Biochemist: This site on a bacterial DUF5666 domain-containing protein puts a cluster of prolines, which offer no backbone NH for hydrogen bonding, beside charged side chains. How does a nanobody satisfy both?

The target sequence is: MLRMSLALFLIATPAFAHHGWGGQEEAVTSLTGTVVQGVSMAGPHATMTIKVANDVWDLTLAPPPRAERAGLKEGLIPVGATVMVRGNRNLDHAKHEMKTIYIKHGAAEYHVYPDRE

The starting nanobody is: EVQLVESGGGLVQAGESLRLSCAASGSIAGADWVGWYRQPPGKQREGVAAIYLGGETDYAESVKGRFAISKANAKNTVYLQMNSLRPEDTAVYYCKVWLDKKAYWGQGTQVTVSS

The predicted pose of the binder on its target:
């Protein structure tokens, strides 16, 4: 009887897009920091590293085709630049990691995952 | 090592369709992503379409609504359906696969669209 009530745990089938972001908070976090390592397209995902206060954050930006479509390129955002980023941080807060959905550098905006904004 | 071979290119008139195939010599089911790039005459190679692990797709703005990428894992093949072709779609089309920490490229197939 009680198990049937728990089976009503229909809370829904989470959307597939959310499963692709496993290990991240659902809430969007904003960070402002200084670029330590600019956009890299060297791996299966584009990446960037920023310093926020005393912490270095590893940002996953998107697979290169999506990052390129958003207008990101290696060398575009220089080391030392101030950027504001938004994304979903790792659930383990000891890991300063974020799956990034948006980057602002001065007047330039990069909508990496506009559907998640 | 995976080898990729594109096929299905050719000469067509504007408004016609083509379907490109990219046959892989091994499994691409675990690829982080697969995609199509193109190099128009005298221009740099540019991204056209991608499909990611999990099925999400991306397209260049210039091809949205006209092109569709798909991946048939059982056939180790990536497809690009190209509808409503325009002269500006003329290019060599390349398949790219990111798999096992490496990027693999095909040798390309020519698509020429006459007005």
């Amino acid at each position: 009887m009680l198990r049937m009530s728990l089976a009503l745990f229909l809370i829904a089938t989470p959307a597939f897009a959310h499963h692709g972001w496993g290990g991240q908070e659902e809430a969007v976090t904003s960070l402002t920091g200084t670029v330590v390592q600019g956009v890299s397209m060297a791996g299966p995902h584009a990446t960037m590293t920023i310093k926020v206060a005393n912490d270095v954050w590893d940002l996953t930006l998107a697979p290169p085709p999506r990052a390129e479509r958003a207008g990101l390129k290696e060398g575009l955002i220089p080391v030392g630049a101030t950027v504001m980023v938004r994304g979903n941080r790792n659930l383990d807060h000891a890991k300063h990691e974020m799956k990034t959905i948006y980057i602002k550098h001065g007047a330039a905006e990069y909508h990496v995952y506009p559907d998640r904004e | 090592e995976v080898q990729l071979v594109e096929s299905g290119g050719g000469l067509v008139q504007a408004g016609e369709s083509l379907r490109l195939s990219c046959a892989a010599s091994g499994s691409i089911a675990g690829a982080d992503w697969v995609g199509w790039y193109r190099q128009p005459p005298g221009k740099q190679r540019e991204g056209v379409a991608a499909i990611y692990l999990g099925g999400e797709t991306d397209y260049a703005e210039s091809v949205k609504g006209r092109f569709a990428i798909s991946k048939a894992n059982a056939k180790n093949t990536v497809y690009l359906q190209m509808n409503s072709l325009r002269p500006e779609d003329t290019a060599v089309y390349y398949c790219k696969v990111w798999l096992d920490k490496k990027a693999y490229w095909g040798q390309g197939t020519q698509v020429t669209v006459s007005s």

Structural biologist: Every structure and outcome here is computed, with no binding measured. Numbering runs sequentially along each chain, without an antibody scheme. The target presents Gly43, Pro44 and Pro63 in loops, and Pro64, Pro65, Arg66, Glu68 and Arg69 in helical structure.

Biochemist: The first step combines W33Y and W98I. The binder's Trp33, in CDR1, lies against the target's Pro63, Pro64 and Pro65 and hydrogen-bonds to the Pro44 backbone. Its Trp98, in CDR3, covers Gly43 and Pro44. What happens?

Structural biologist: The pair is predicted to impair binding severely, leaving no reliable pose. Broad aromatic faces suit proline rings, so shrinking them may be costly, but neither mutation is isolated.

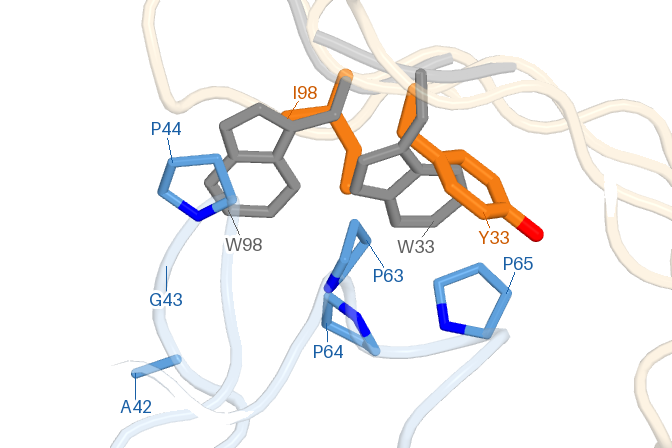
W33Y and W98I overlaid on the earlier pose near Pro44 and Pro63 to Pro65, with old side chains gray, new ones orange and target residues blue. Each close-up shows one of several predicted models, with close polar atoms joined by dashes; the text counts only contacts that most of the models share.

Biochemist: What about Y52H? In CDR2, Tyr52 rests on the target's Pro63 and hydrogen-bonds to the Arg66 backbone.

Structural biologist: That is a much poorer predicted binder, with no dependable placement. Histidine is shorter and probably cannot span both contacts.

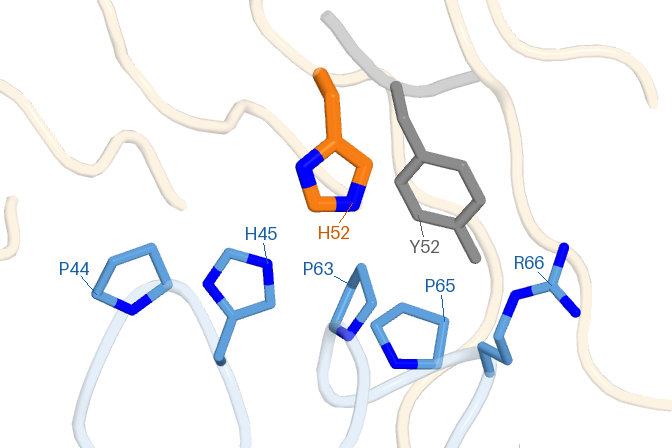
Y52H with the target's Pro63, Pro65 and Arg66.

Biochemist: And W33F alone, at the tryptophan touching four target prolines?

Structural biologist: It comes out far behind in the prediction, and its position is uncertain. Phenylalanine lacks indole's breadth and NH, so aromaticity alone seems insufficient.

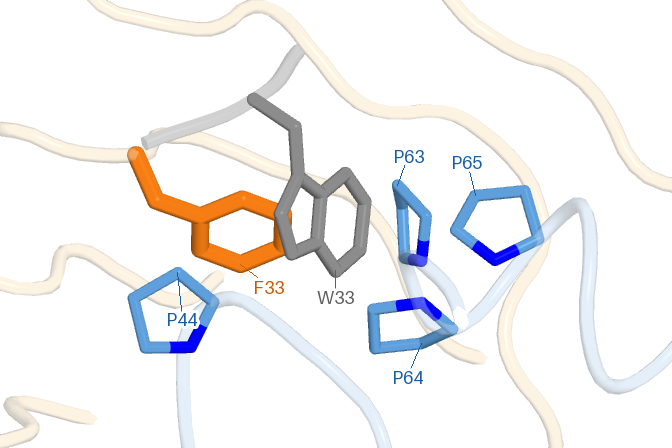
W33F with the target's Pro44, Pro63, Pro64 and Pro65.

Biochemist: Y59G removes a CDR2 side chain that only grazes the target's Arg69.

Structural biologist: It is predicted to improve binding and becomes the best design so far. Gly59 still just brushes Arg69, while the binder's Tyr52 gains contact with Pro65. Perhaps CDR2 settles differently, though the contacts don't establish why.

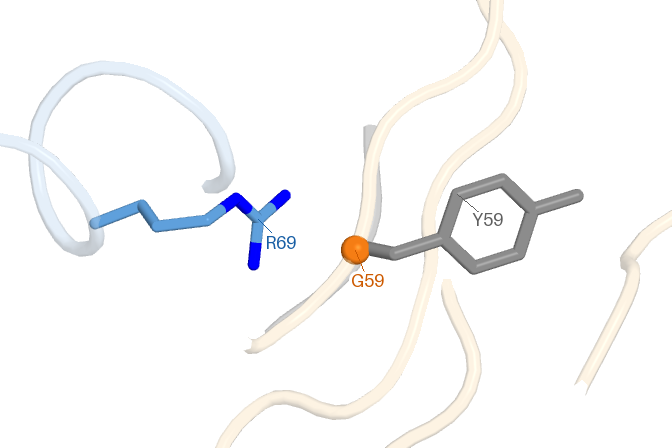
Y59G with the target's Arg69.

Biochemist: Keeping Gly59, what do Y52W and D58Q do? Tyr52 now covers Pro63 and Pro65, and CDR2's Asp58 forms salt bridges with the target's Arg66 and Arg69.

Structural biologist: The variant is predicted to bind far more weakly and finds no convincing pose. Glutamine gives up the charge and tryptophan may crowd the prolines; either could be responsible.

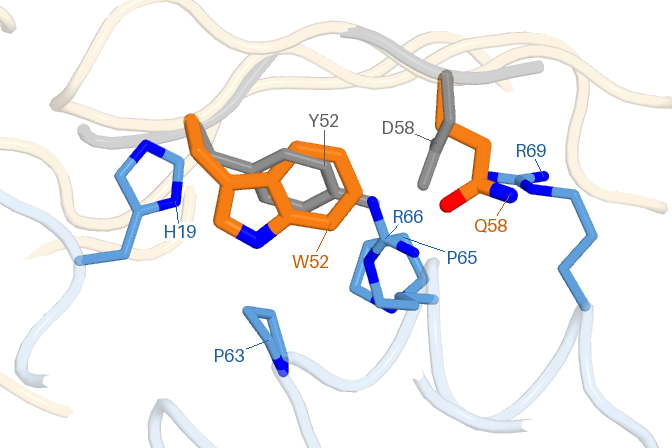
Y52W and D58Q overlaid on the earlier pose near Pro63, Pro65, Arg66 and Arg69.

Biochemist: Y52E puts an acid in place of that tyrosine, beside the target's Arg66.

Structural biologist: It comes out behind in the prediction, and the pose shifts. Glu52 pairs with Arg66, touches Pro63 and hydrogen-bonds to the target's Tyr113, while the binder's Glu56 switches from Arg66 to Arg116. However, the framework's Tyr37 loses its hydrogen bond to Glu68, and CDR2's Ala50 leaves Pro65. The new polar contacts apparently don't repay those losses.

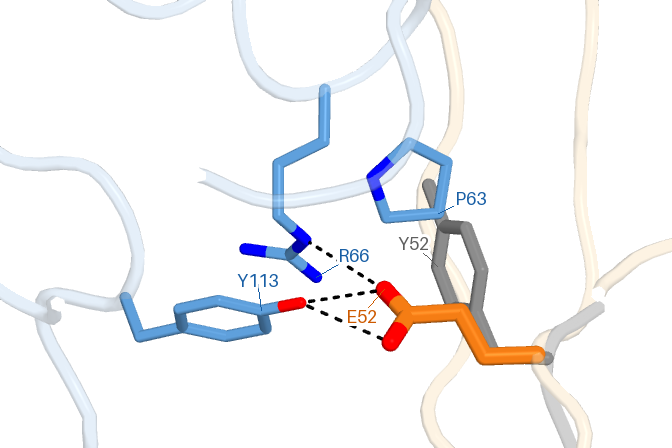
Y52E with Pro63, Arg66 and Tyr113, the old binder overlaid on the new pose.

Biochemist: Next are L53T and D58R. Leu53 in CDR2 has no lasting target contact, whereas Asp58 bridges both arginines.

Structural biologist: Together they make a far poorer predicted binder that cannot be placed reliably. Repulsion between Arg58 and the target's arginines is plausible, although Thr53 may contribute.

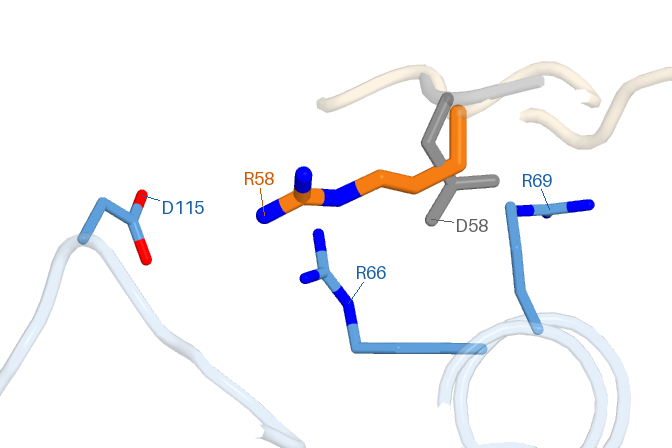
D58R overlaid on the earlier pose near Arg66, Arg69 and Asp115.

Biochemist: How about G54R, E56T, G59N and W98L together? In CDR2, Gly54 makes no regular contact, Glu56 pairs with Arg66 and Gly59 skims Arg69. Trp98 lies over the target's Ala42, Gly43 and Pro44.

Structural biologist: This set is predicted to impair binding. Arg54 and Thr56 hold nothing steadily, Asn59 still skims Arg69, Leu98 touches only Pro44, and Trp33 loses Pro63. Thinner packing might matter, but the four effects can't be separated.

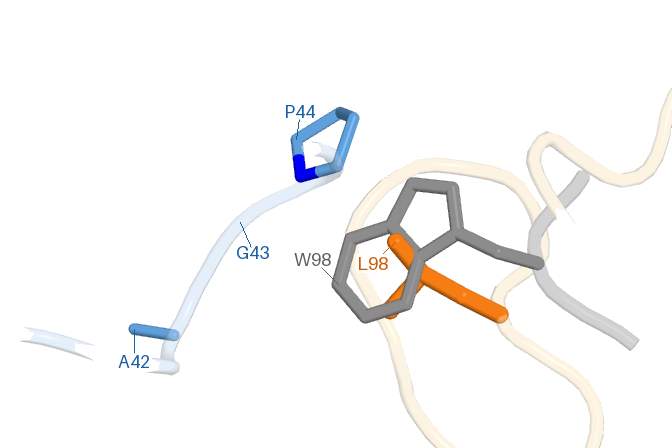
W98L with the target's Ala42, Gly43 and Pro44.

Biochemist: And W98K by itself, over that same target loop?

Structural biologist: Predicted binding is much weaker, with no trustworthy pose. Those loop residues offer no countercharge, so lysine may be expensive to strip of water there.

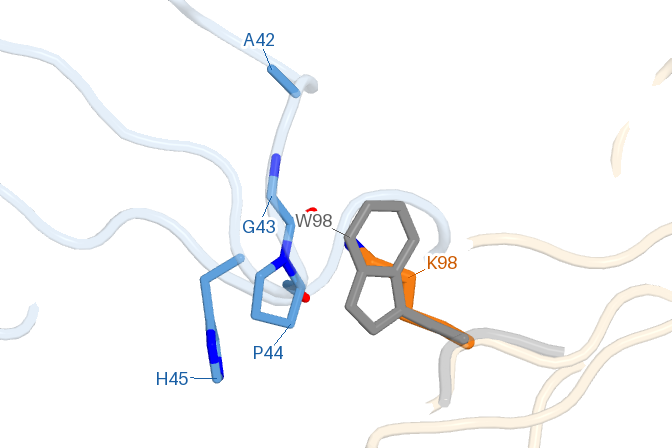
W98K overlaid on the earlier pose near Ala42, Gly43, Pro44 and His45.

Biochemist: G55L adds a side chain to a CDR2 glycine with no persistent target contact.

Structural biologist: It falls far behind in the prediction, without a settled pose. Lost contacts can't explain that. The loop may need a backbone shape that glycine adopts most easily.

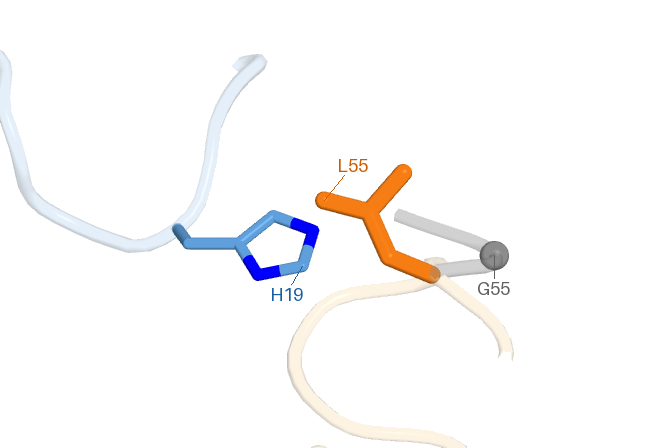
G55L overlaid on the earlier pose near the target's His19.

Biochemist: What about G55S at that glycine, with D58Y at the arginine-pairing aspartate?

Structural biologist: The combination is predicted to impair binding heavily, and its placement is unclear. Serine could strain the loop, and tyrosine cannot form salt bridges, so there are two possible causes.

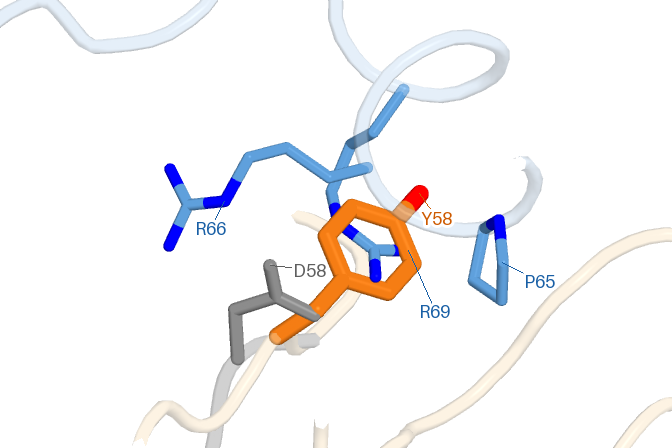
D58Y overlaid on the earlier pose near Pro65, Arg66 and Arg69.

Biochemist: Now take G30S, L53G, E56N and W98F. Gly30 in CDR1 and Leu53 have no stable target contacts, Glu56 pairs with Arg66, and Trp98 covers Ala42 to Pro44.

Structural biologist: This is a better predicted binder, so all four carry forward in the best design so far. Phe98 keeps Gly43 and Pro44, while Ser30, Gly53 and Asn56 make no consistent contact. Tyr52 trades Pro65 and the Arg66 backbone for a hydrogen bond to Arg69. No single mutation earns the credit, but the Glu56 salt bridge looks dispensable.

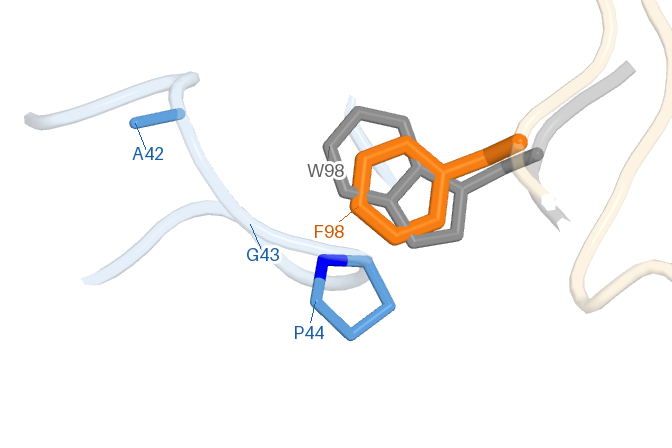
W98F with the target's Ala42, Gly43 and Pro44.

Biochemist: From there, what of D32N, D58E, G59R and F98E? CDR1's Asp32 sits against Pro44, Asp58 bridges the arginines, Gly59 grazes Arg69, and Phe98 covers Gly43 and Pro44.

Structural biologist: That variant is predicted to bind much more weakly, with no credible pose. Glu58 keeps the charge but changes the reach, Arg59 brings like charge near Arg69, and Glu98 puts an acid by an uncharged loop. Any of the four could contribute.

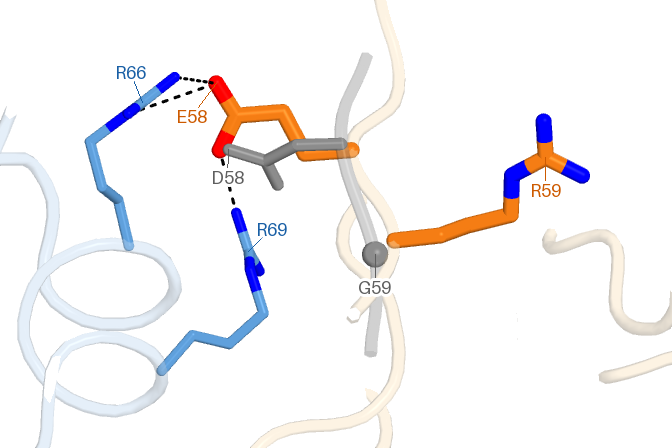
D58E and G59R with the target's Arg66 and Arg69.

Biochemist: D32L alone swaps the aspartate against Pro44 for a hydrophobic residue.

Structural biologist: It is a much poorer predicted binder, and the pose becomes unreliable. Leucine would seem to suit proline, so the contact doesn't explain this. Aspartate may help shape CDR1.

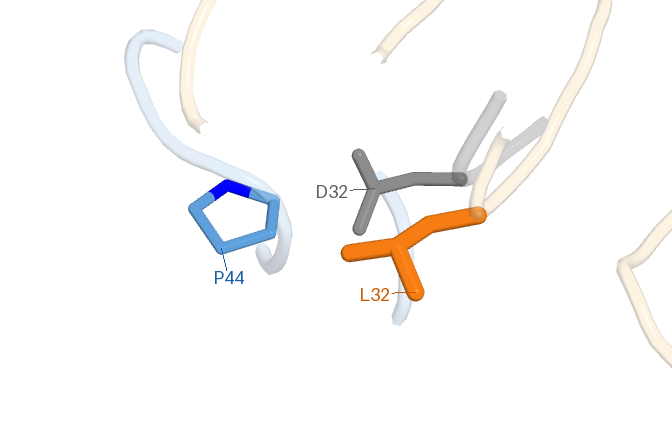
D32L with the target's Pro44.

Biochemist: Consider G53I with F98G. Gly53 has no regular target contact, and Phe98 rests on Gly43 and Pro44.

Structural biologist: The pair comes out ahead in the prediction and gives the best design so far. Neither new residue touches the target steadily. Tyr52 regains Pro65, and CDR3's Lys96 forms a salt bridge with the target's Glu68, while the hydrogen bonds from Trp33 to Pro44 and Tyr52 to Arg69 disappear. The binder may seat better against the helix, though either mutation could cause that.

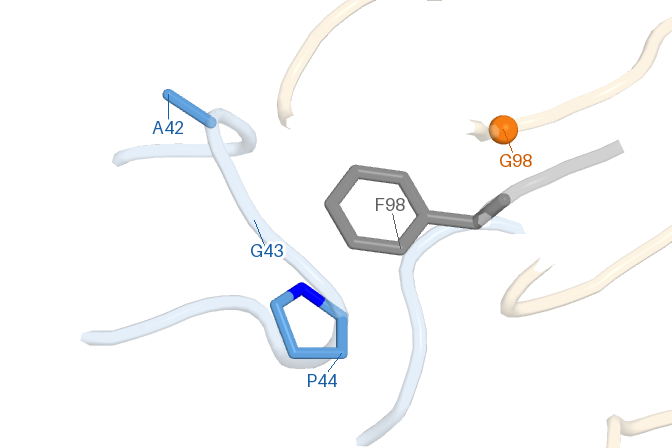
F98G with the target's Ala42, Gly43 and Pro44.

Biochemist: On that design, what about D32I and Y52N? Asp32 touches Pro44, and Tyr52 covers Pro63 and Pro65.

Structural biologist: They are predicted to impair binding greatly, leaving no clear pose. Both positions have already resisted single substitutions, so both are suspects.

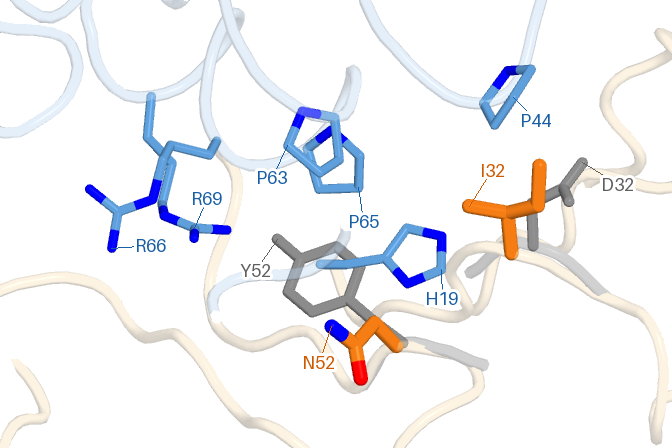
Y52N and D32I overlaid on the earlier pose near Pro44, Pro63, Pro65 and Arg66.

Biochemist: Which design is best overall?

Structural biologist: The one carrying G30S, L53I, E56N, Y59G and W98G relative to the start. It is a far better predicted binder, although confidence in its interface is only moderate.

Its sequence is: EVQLVESGGGLVQAGESLRLSCAASGSIASADWVGWYRQPPGKQREGVAAIYIGGNTDGAESVKGRFAISKANAKNTVYLQMNSLRPEDTAVYYCKVGLDKKAYWGQGTQVTVSS

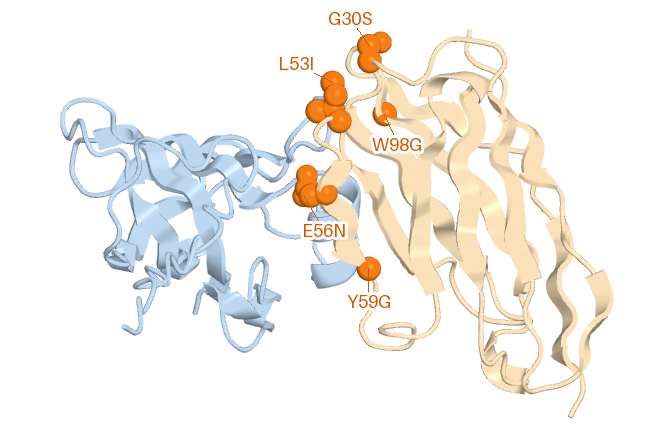
The final complex, with the target pale blue, the binder pale orange and side chains that differ from the start as orange spheres.

Biochemist: So what does this target want from a binder?

Structural biologist: The predictions favor aromatic faces on its prolines and complementary charges along its helix. The binder's Trp33 covers Pro64 and Pro65, and Tyr52 covers Pro63 and Pro65, with small Ala50 also against Pro65 and Asp32 against Pro44. Asp58 pairs with Arg66 and Arg69, while Lys96 and Tyr37 engage Glu68. Every variant replacing Asp58 fares badly, though each carries other mutations, and positions 37, 50 and 96 were never varied.

Glycine is favored at binder positions 55 and 59 and tolerated at 98, and position 56 needs no acid. The predictions argue against smaller rings at 33, replacing Tyr52, hydrophobic substitutes for Asp32, and a charge at 98, particularly lysine.